Engineer: A phenylalanine sits on a strand of our target, an AlpA family phage regulatory protein from Pseudomonadota, in a site that also takes in helix and loop residues. The binder is a nanobody, numbered sequentially rather than by an antibody scheme.

Target: MQTAPQSSEQSNSPPIPIKALRIKDVLEKTGLSRTHTYRLIERGDHPKPIQLSERVFLWDEADIDEWLIAKFKEAR

Starting binder: EVQLQASGGGLVQPGGSLRLSCAASGITDLIYSMSWYRQAPGKQREVVATIYLFKPTEYQDSVEGRFTISRDMAKNTVYLQMNSLKPEDTAVYFCNAGVMGDEGERYWGQGTQVTVSS

Co-folded model of the target and the binder:
């Protein structure tokens, strides 16, 4: 796959590889505590995980990144 | 320490109503599901209703339309509103919580007796 140019992207961008995050990875990336993260999820103010199995929850890293970008834009 | 405390059981006439409550305490991780189970004398425990954080609520066919499960997120409490009660609903009712954590856990509460007297 080729990396598309950065400007004005539409259909030519190659798909971004999916990276699944566990809760530890999410906390490290966002800098939030586990407790705060869970409260945000309960309120619907944080990306939701998928439930891969009874005890395993995964996040798409791209969803976390988009969420963080939006939060920083809101603060400006 | 994790504790689930079920209450609200009692004796009612057929056609009556009860509301069960189950308060969870000592849980610091996200509760992603809460369920009500019941066990009638001589029978296996069966799931009655489950409320989830990330998917639709589920009901046993025999109670759908009569029972409503709901959750107060601020109190970490699940309720079971039981309407149009029948003698067949007589059982000990248990609550259960599925908790998101590094390893995931399920916790059970003490049972509360519901008796529907004909």

How do they meet?

Analyst: All structures and binding outcomes here are computed predictions, not measurements. That phenylalanine is target Phe57, touched by binder Tyr32 in CDR1, Phe54 in CDR2 and Met100 in CDR3. Binder Leu30 lies against the target helix carrying Tyr38, Ile41 and Glu42, while binder Asp102 forms a salt bridge with target Arg34.

Engineer: True or false: Tyr32→Ser would cost the binder some of its binding.

Analyst: False; predicted binding is retained at about the same level. Like tyrosine, serine hydrogen-bonds to the backbone of target Glu54 and rests against target Phe57, so the ring seems dispensable. The starting design remains the incumbent, the best so far and the basis for the next mutant.

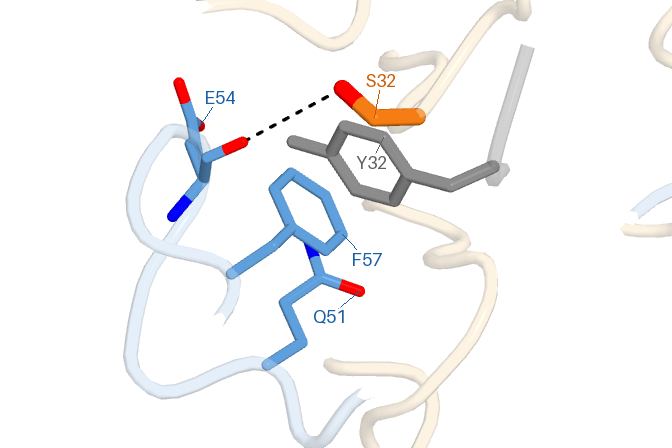
Tyr32→Ser, with the old side chain gray, the new one orange, and target Gln51, Glu54 and Phe57 blue. Only one of the repeated predictions is pictured each time, with dashes for its possible hydrogen bonds; the text goes by what most predictions agree on, which may be fewer bonds.

Engineer: Is binding impaired by Tyr32→Ile + Glu103→Arg?

Analyst: Not at all; it's predicted to be enhanced, and both edits carry forward. Ile32 keeps the contact with target Phe57 but loses the hydrogen bond, while position 103 only grazes target Arg55 either way. Binder Met100 gains target Trp59, and the salt bridge to target Arg34 goes. These contacts don't clearly explain the gain.

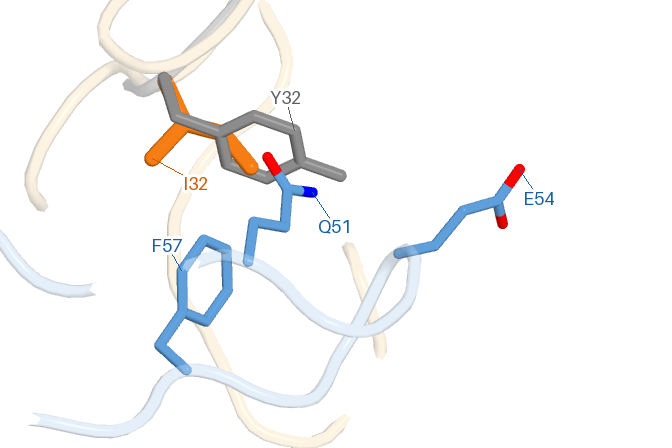
Tyr32→Ile beside target Gln51, Glu54 and Phe57.

Engineer: Tell me whether Gly104→Tyr improves affinity for the target.

Analyst: No, predicted affinity drops, so the incumbent stays. This CDR3 glycine hardly reaches target Arg55, and the mutant has no reliably modelled placement from which to read a cause.

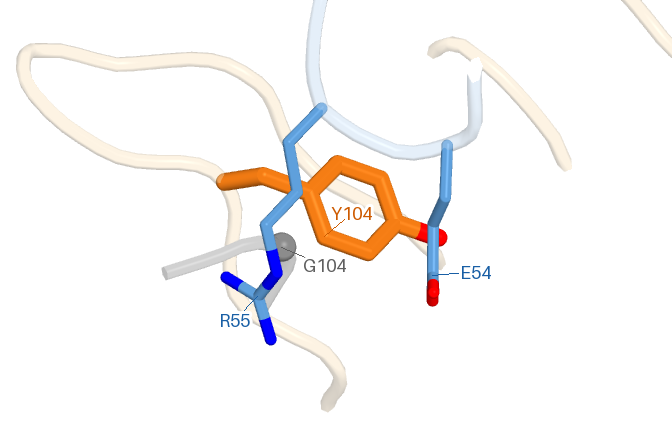
Gly104→Tyr with target Glu54 and Arg55.

Engineer: True or false: Ile32→Ser + Met100→Leu + Asp102→Pro + Gly104→Tyr would cost some binding.

Analyst: False; it gains predicted binding and becomes the incumbent. The binder shifts, with Ser32 and Leu53 making backbone hydrogen bonds to target Gln51, and Ser32 also bonding to the backbone of target Glu54. Leu100 keeps target Phe57 but trades target Tyr38 and Trp59 for Arg55, and Pro102 skims target Arg34. Tyr104 bonds to target Glu54 and leans on it and Arg55. That tyrosine hurts alone, so its effect may depend on its neighbours, but no single edit can take the credit.

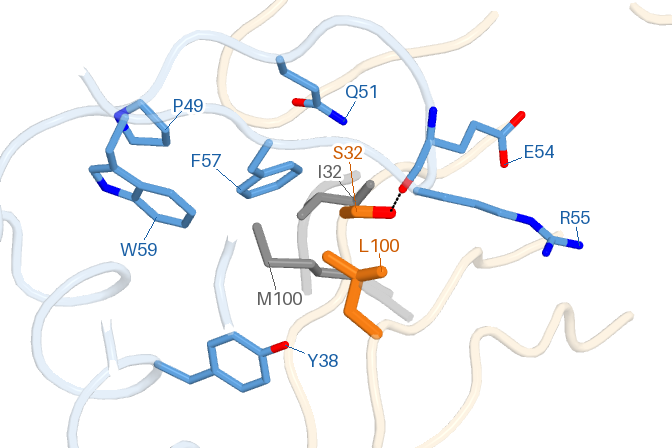
Met100→Leu and Ile32→Ser among target Tyr38, Gln51, Glu54, Arg55, Phe57 and Trp59.

Engineer: Is binding impaired by Gly98→Phe?

Analyst: No, modelled binding is enhanced, and Phe98 is kept. Glycine scarcely meets target Glu54, whereas the new CDR3 ring lies against both Glu54 and Arg55 in that loop. Charged side chains have hydrocarbon stems, and covering them plausibly outweighs the contacts that binder Leu100 and Tyr104 give up there.

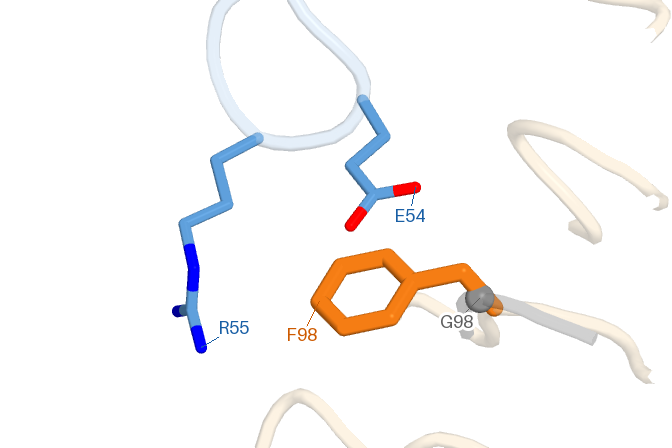
Gly98→Phe beside target Glu54 and Arg55.

Engineer: Does Ser33→Gly improve affinity?

Analyst: Yes, predicted affinity improves, making this the incumbent. CDR1 loses a hydrogen bond to target Glu54, but binder Gly101 and Pro102 gain backbone hydrogen bonds to target Arg34, and binder Tyr104 bonds to target Tyr38. Removing the side chain may let CDR3 settle against the helix.

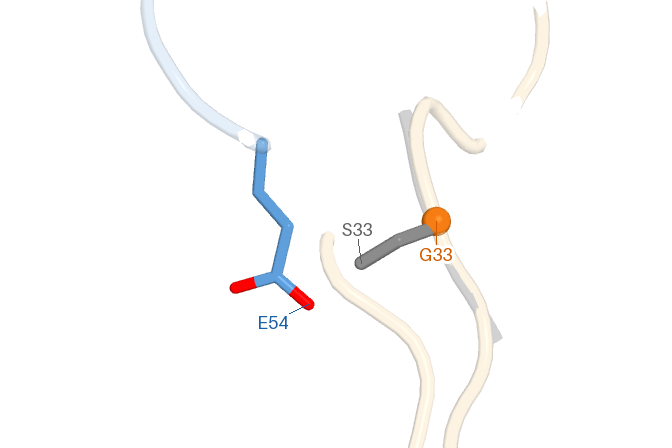
Ser33→Gly near target Glu54.

Engineer: True or false: Ser32→Asn + Leu53→His + Pro102→Gln + Tyr104→Phe would weaken binding.

Analyst: True, much predicted binding is lost. Asn32 and His53 preserve their predecessors' contacts. However, Gln102 loses the backbone bond to target Arg34, Phe104 lacks the hydroxyl that bonds to target Tyr38, and binder Leu100 leaves target Tyr38 and Phe57. That suggests a disturbed CDR3, though any of the edits could contribute.

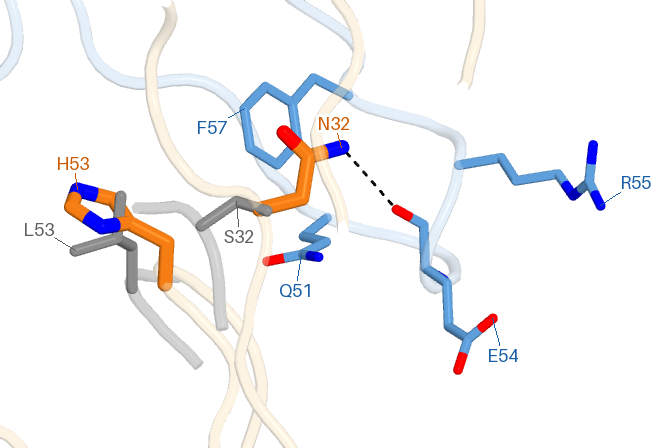
Ser32→Asn and Leu53→His with target Gln51, Glu54, Arg55 and Phe57.

Engineer: Is binding impaired by Ser32→Tyr + Phe98→Leu + Leu100→Met + Arg106→Glu?

Analyst: Yes, severely in the prediction, which yields no trustworthy arrangement. In the incumbent, these positions engage target Tyr38, Gln51, Glu54, Arg55 and Phe57. Binder Arg106 forms a salt bridge with target Glu54, so glutamate there could bring repulsion, but its share can't be separated.

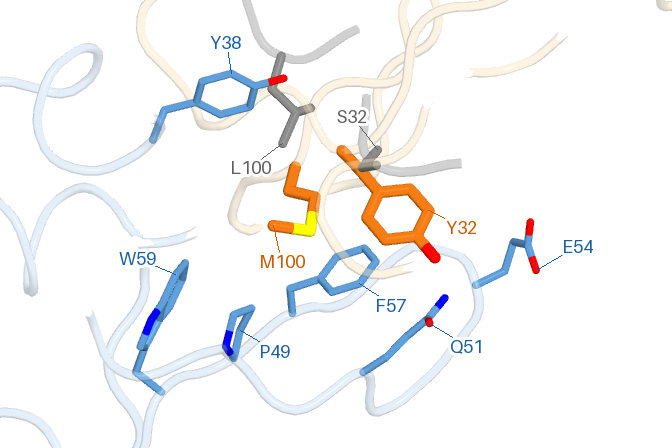
Ser32→Tyr and Leu100→Met with target Tyr38, Gln51, Glu54 and Phe57.

Engineer: Tell me whether Leu30→Trp + Pro102→Phe improves affinity.

Analyst: No, computed affinity drops sharply. Leu30 touches target Tyr38, Glu42 and Phe57; tryptophan exchanges Glu42 for target Ile41 and Trp59. Meanwhile, binder positions 101 and 102 lose their backbone bonds to target Arg34. The new contacts, including a salt bridge from binder Asp29 to that arginine, apparently don't compensate.

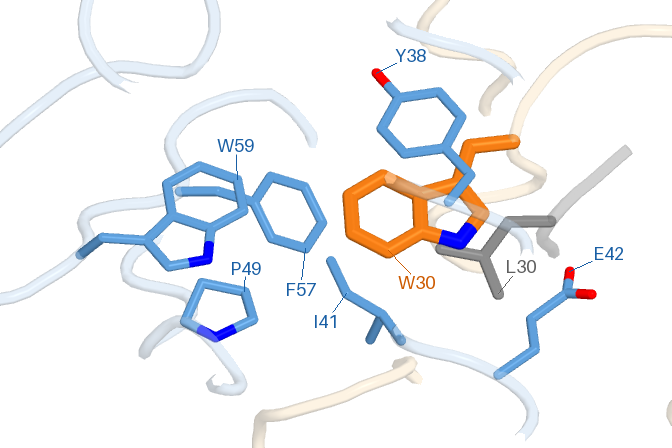
Leu30→Trp among target Tyr38, Ile41, Glu42, Phe57 and Trp59.

Engineer: True or false: Leu30→Gly would cost some binding.

Analyst: True, and the predicted loss is large. Glycine makes no lasting target contact, the binder shifts, and the CDR3 backbone bonds to target Arg34 disappear. Leucine probably steadies the interface by spanning target Tyr38 on the helix and Phe57 on the strand.

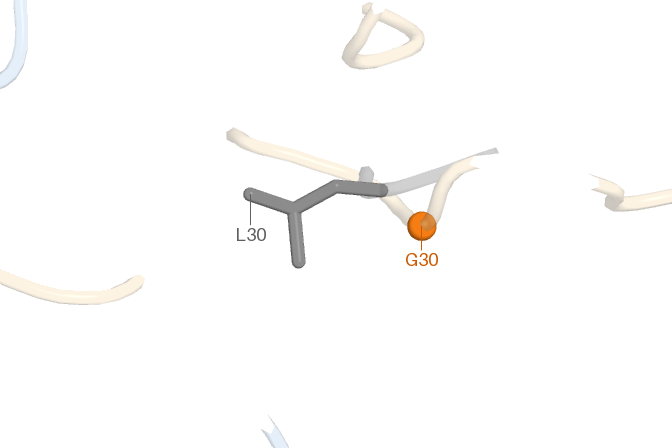
Leu30→Gly, with the old binder laid onto the new pose and no target residue near enough to draw.

Engineer: Is binding impaired by Leu30→Lys + Thr50→His?

Analyst: Yes, it's predicted to be badly impaired. Lys30 keeps target Tyr38 and forms a salt bridge with target Glu42, but loses target Phe57. Position 50 goes from brushing target Glu54 to no stable contact, and CDR3 loses its hydrogen bonds to the helix. An ion pair may be a poor substitute for hydrophobic packing here, though His50 could also matter.

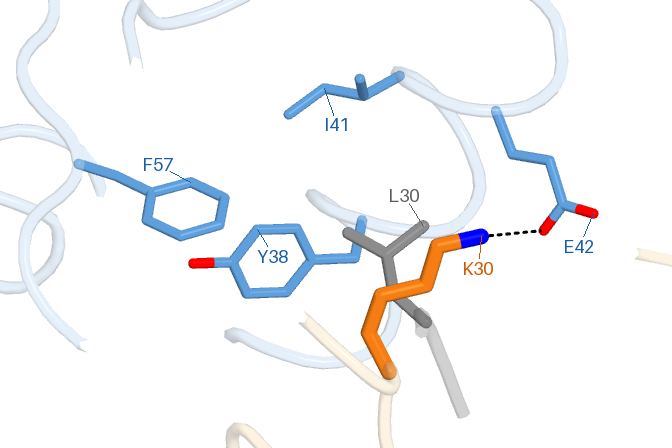
Leu30→Lys beside target Tyr38, Ile41, Glu42 and Phe57.

Engineer: Does Phe54→Val improve the binder's affinity?

Analyst: No, expected affinity falls steeply. The binder's ring reaches target Ile41, Lys48, Pro49 and Phe57. Valine retains the backbone bond to target Gln51 but touches only that residue and Pro49. It is hydrophobic too, yet seems too short to fill the space.

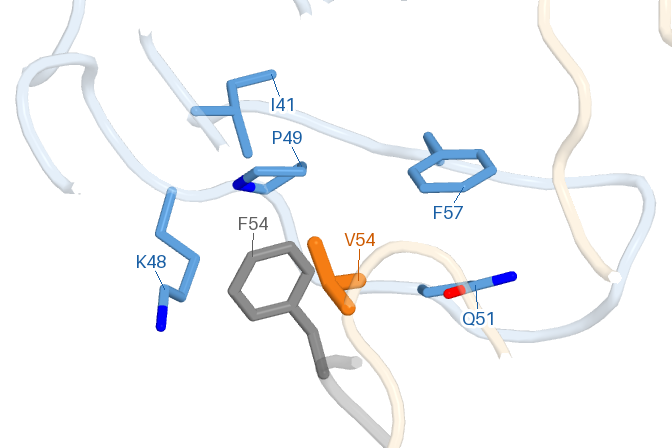
Phe54→Val among target Ile41, Lys48, Pro49, Gln51 and Phe57.

Engineer: True or false: Leu100→Arg would cost some binding.

Analyst: True, predicted binding is lost. Arginine still lies against target Tyr38 and Phe57, and adds hydrogen bonds to target Arg34, Tyr38 and the Arg55 backbone. But binder Gly101, Pro102 and Tyr104 lose their bonds to the helix, apparently an unfavorable exchange.

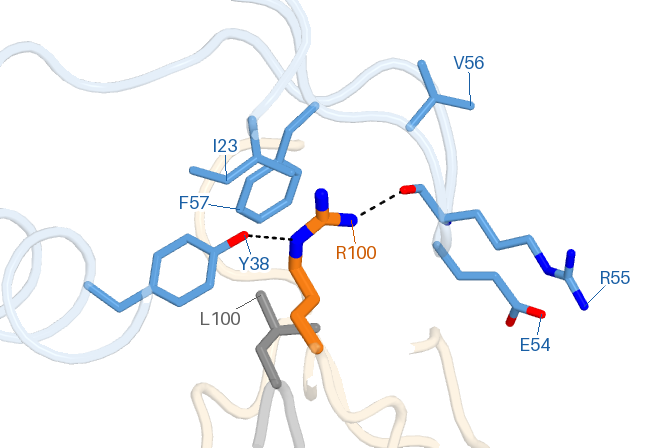
Leu100→Arg with target Tyr38, Arg55 and Phe57.

Engineer: Is binding impaired by Leu53→Asn?

Analyst: Yes, modelled binding is greatly impaired. Both residues make the backbone bond to target Gln51, so the local contacts don't explain it. Farther away, binder Phe98 leaves target Arg55 and the CDR3 backbone releases target Arg34. Leucine may help support the binder's loop arrangement.

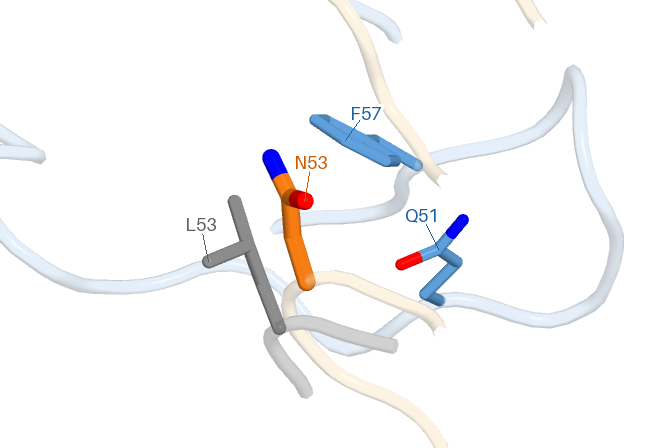
Leu53→Asn near target Gln51 and Phe57.

Engineer: Tell me whether Leu100→Phe improves affinity.

Analyst: No, predicted affinity drops. The ring keeps target Tyr38 and Phe57 and extends to target Ile23 and Arg55, yet binder Gly101, Pro102 and Tyr104 again lose their hydrogen bonds. As with arginine, a larger side chain seems to gain contacts at its neighbours' expense.

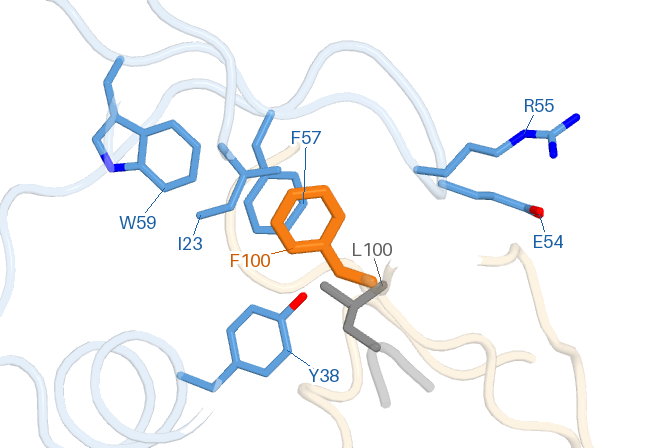
Leu100→Phe among target Ile23, Tyr38, Arg55 and Phe57.

Engineer: True or false: Phe54→Asn + Phe98→Ser + Gly101→Glu + Tyr104→Thr would weaken binding.

Analyst: True, the predicted loss is heavy, and no dependable complex emerges. Small polar residues replace rings that cover target Phe57, Glu54, Arg55 and Tyr38, and the glycine bonded to target Arg34 goes too. Lost packing is a likely cause, though no edit can be singled out.

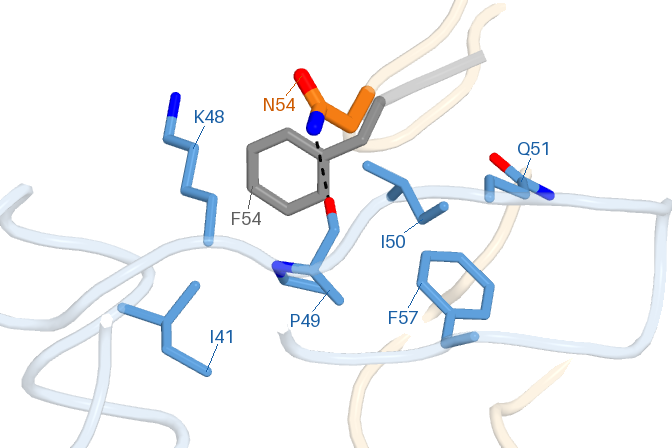
Phe54→Asn with target Ile41, Lys48, Pro49, Gln51 and Phe57.

Engineer: Is binding impaired by Ser32→Tyr + Arg106→Phe?

Analyst: Yes, predicted binding is far weaker, and the mutant's placement is uncertain. The incumbent's Ser32 bonds to target Gln51 and Glu54, and phenylalanine cannot reproduce Arg106's salt bridge. Tyr32 is tolerated in the starting design, so the shifted interface may lack room for it, the lost charge may matter, or both.

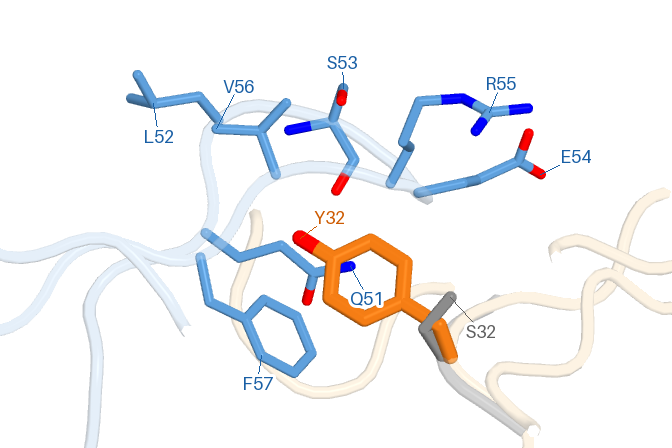
Ser32→Tyr laid onto the earlier design's pose, with target residues Gln51 through Phe57.

Engineer: Which design comes out best overall?

Analyst: The incumbent established by Ser33→Gly, which is predicted to bind far better than the start and has a confidently modelled interface. It carries Tyr32→Ser + Ser33→Gly + Gly98→Phe + Met100→Leu + Asp102→Pro + Glu103→Arg + Gly104→Tyr.

Final binder: EVQLQASGGGLVQPGGSLRLSCAASGITDLISGMSWYRQAPGKQREVVATIYLFKPTEYQDSVEGRFTISRDMAKNTVYLQMNSLKPEDTAVYFCNAFVLGPRYERYWGQGTQVTVSS

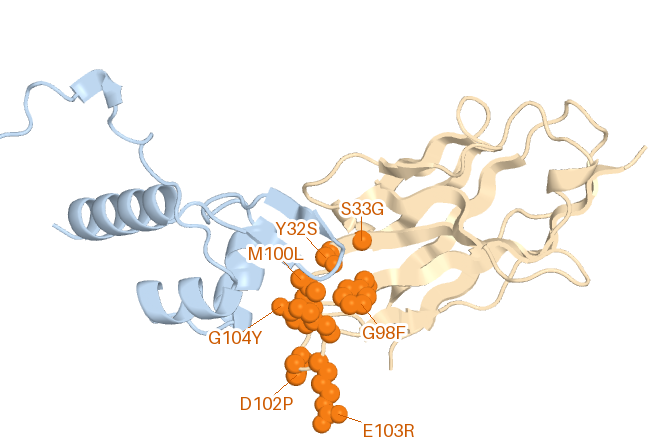
The final complex, with the target pale blue, the binder pale orange and side chains that differ from the start as orange spheres.

Engineer: What does this target want from a binder?

Analyst: The predictions favor hydrophobic side chains of fitting size around target Phe57 and the adjoining helix: leucine at binder positions 30 and 100, and phenylalanine at 54. They favor backbone bonds to target Gln51 from binder Ser32, Leu53 and Phe54, with glycine at 33. At the target's Glu54 and Arg55 loop, they favor a ring at binder position 98, accompanied by Arg106's positive charge, whose own contribution is never isolated. Binder Gly101, Pro102 and Tyr104 complete the interface with hydrogen bonds to target Arg34 and Tyr38.

They disfavor shrinking binder Leu30 or Phe54, swapping Leu53 for asparagine, and enlarging Leu100. Extra contacts at one position repeatedly fail to pay off when CDR3 loses its hydrogen bonds to the helix.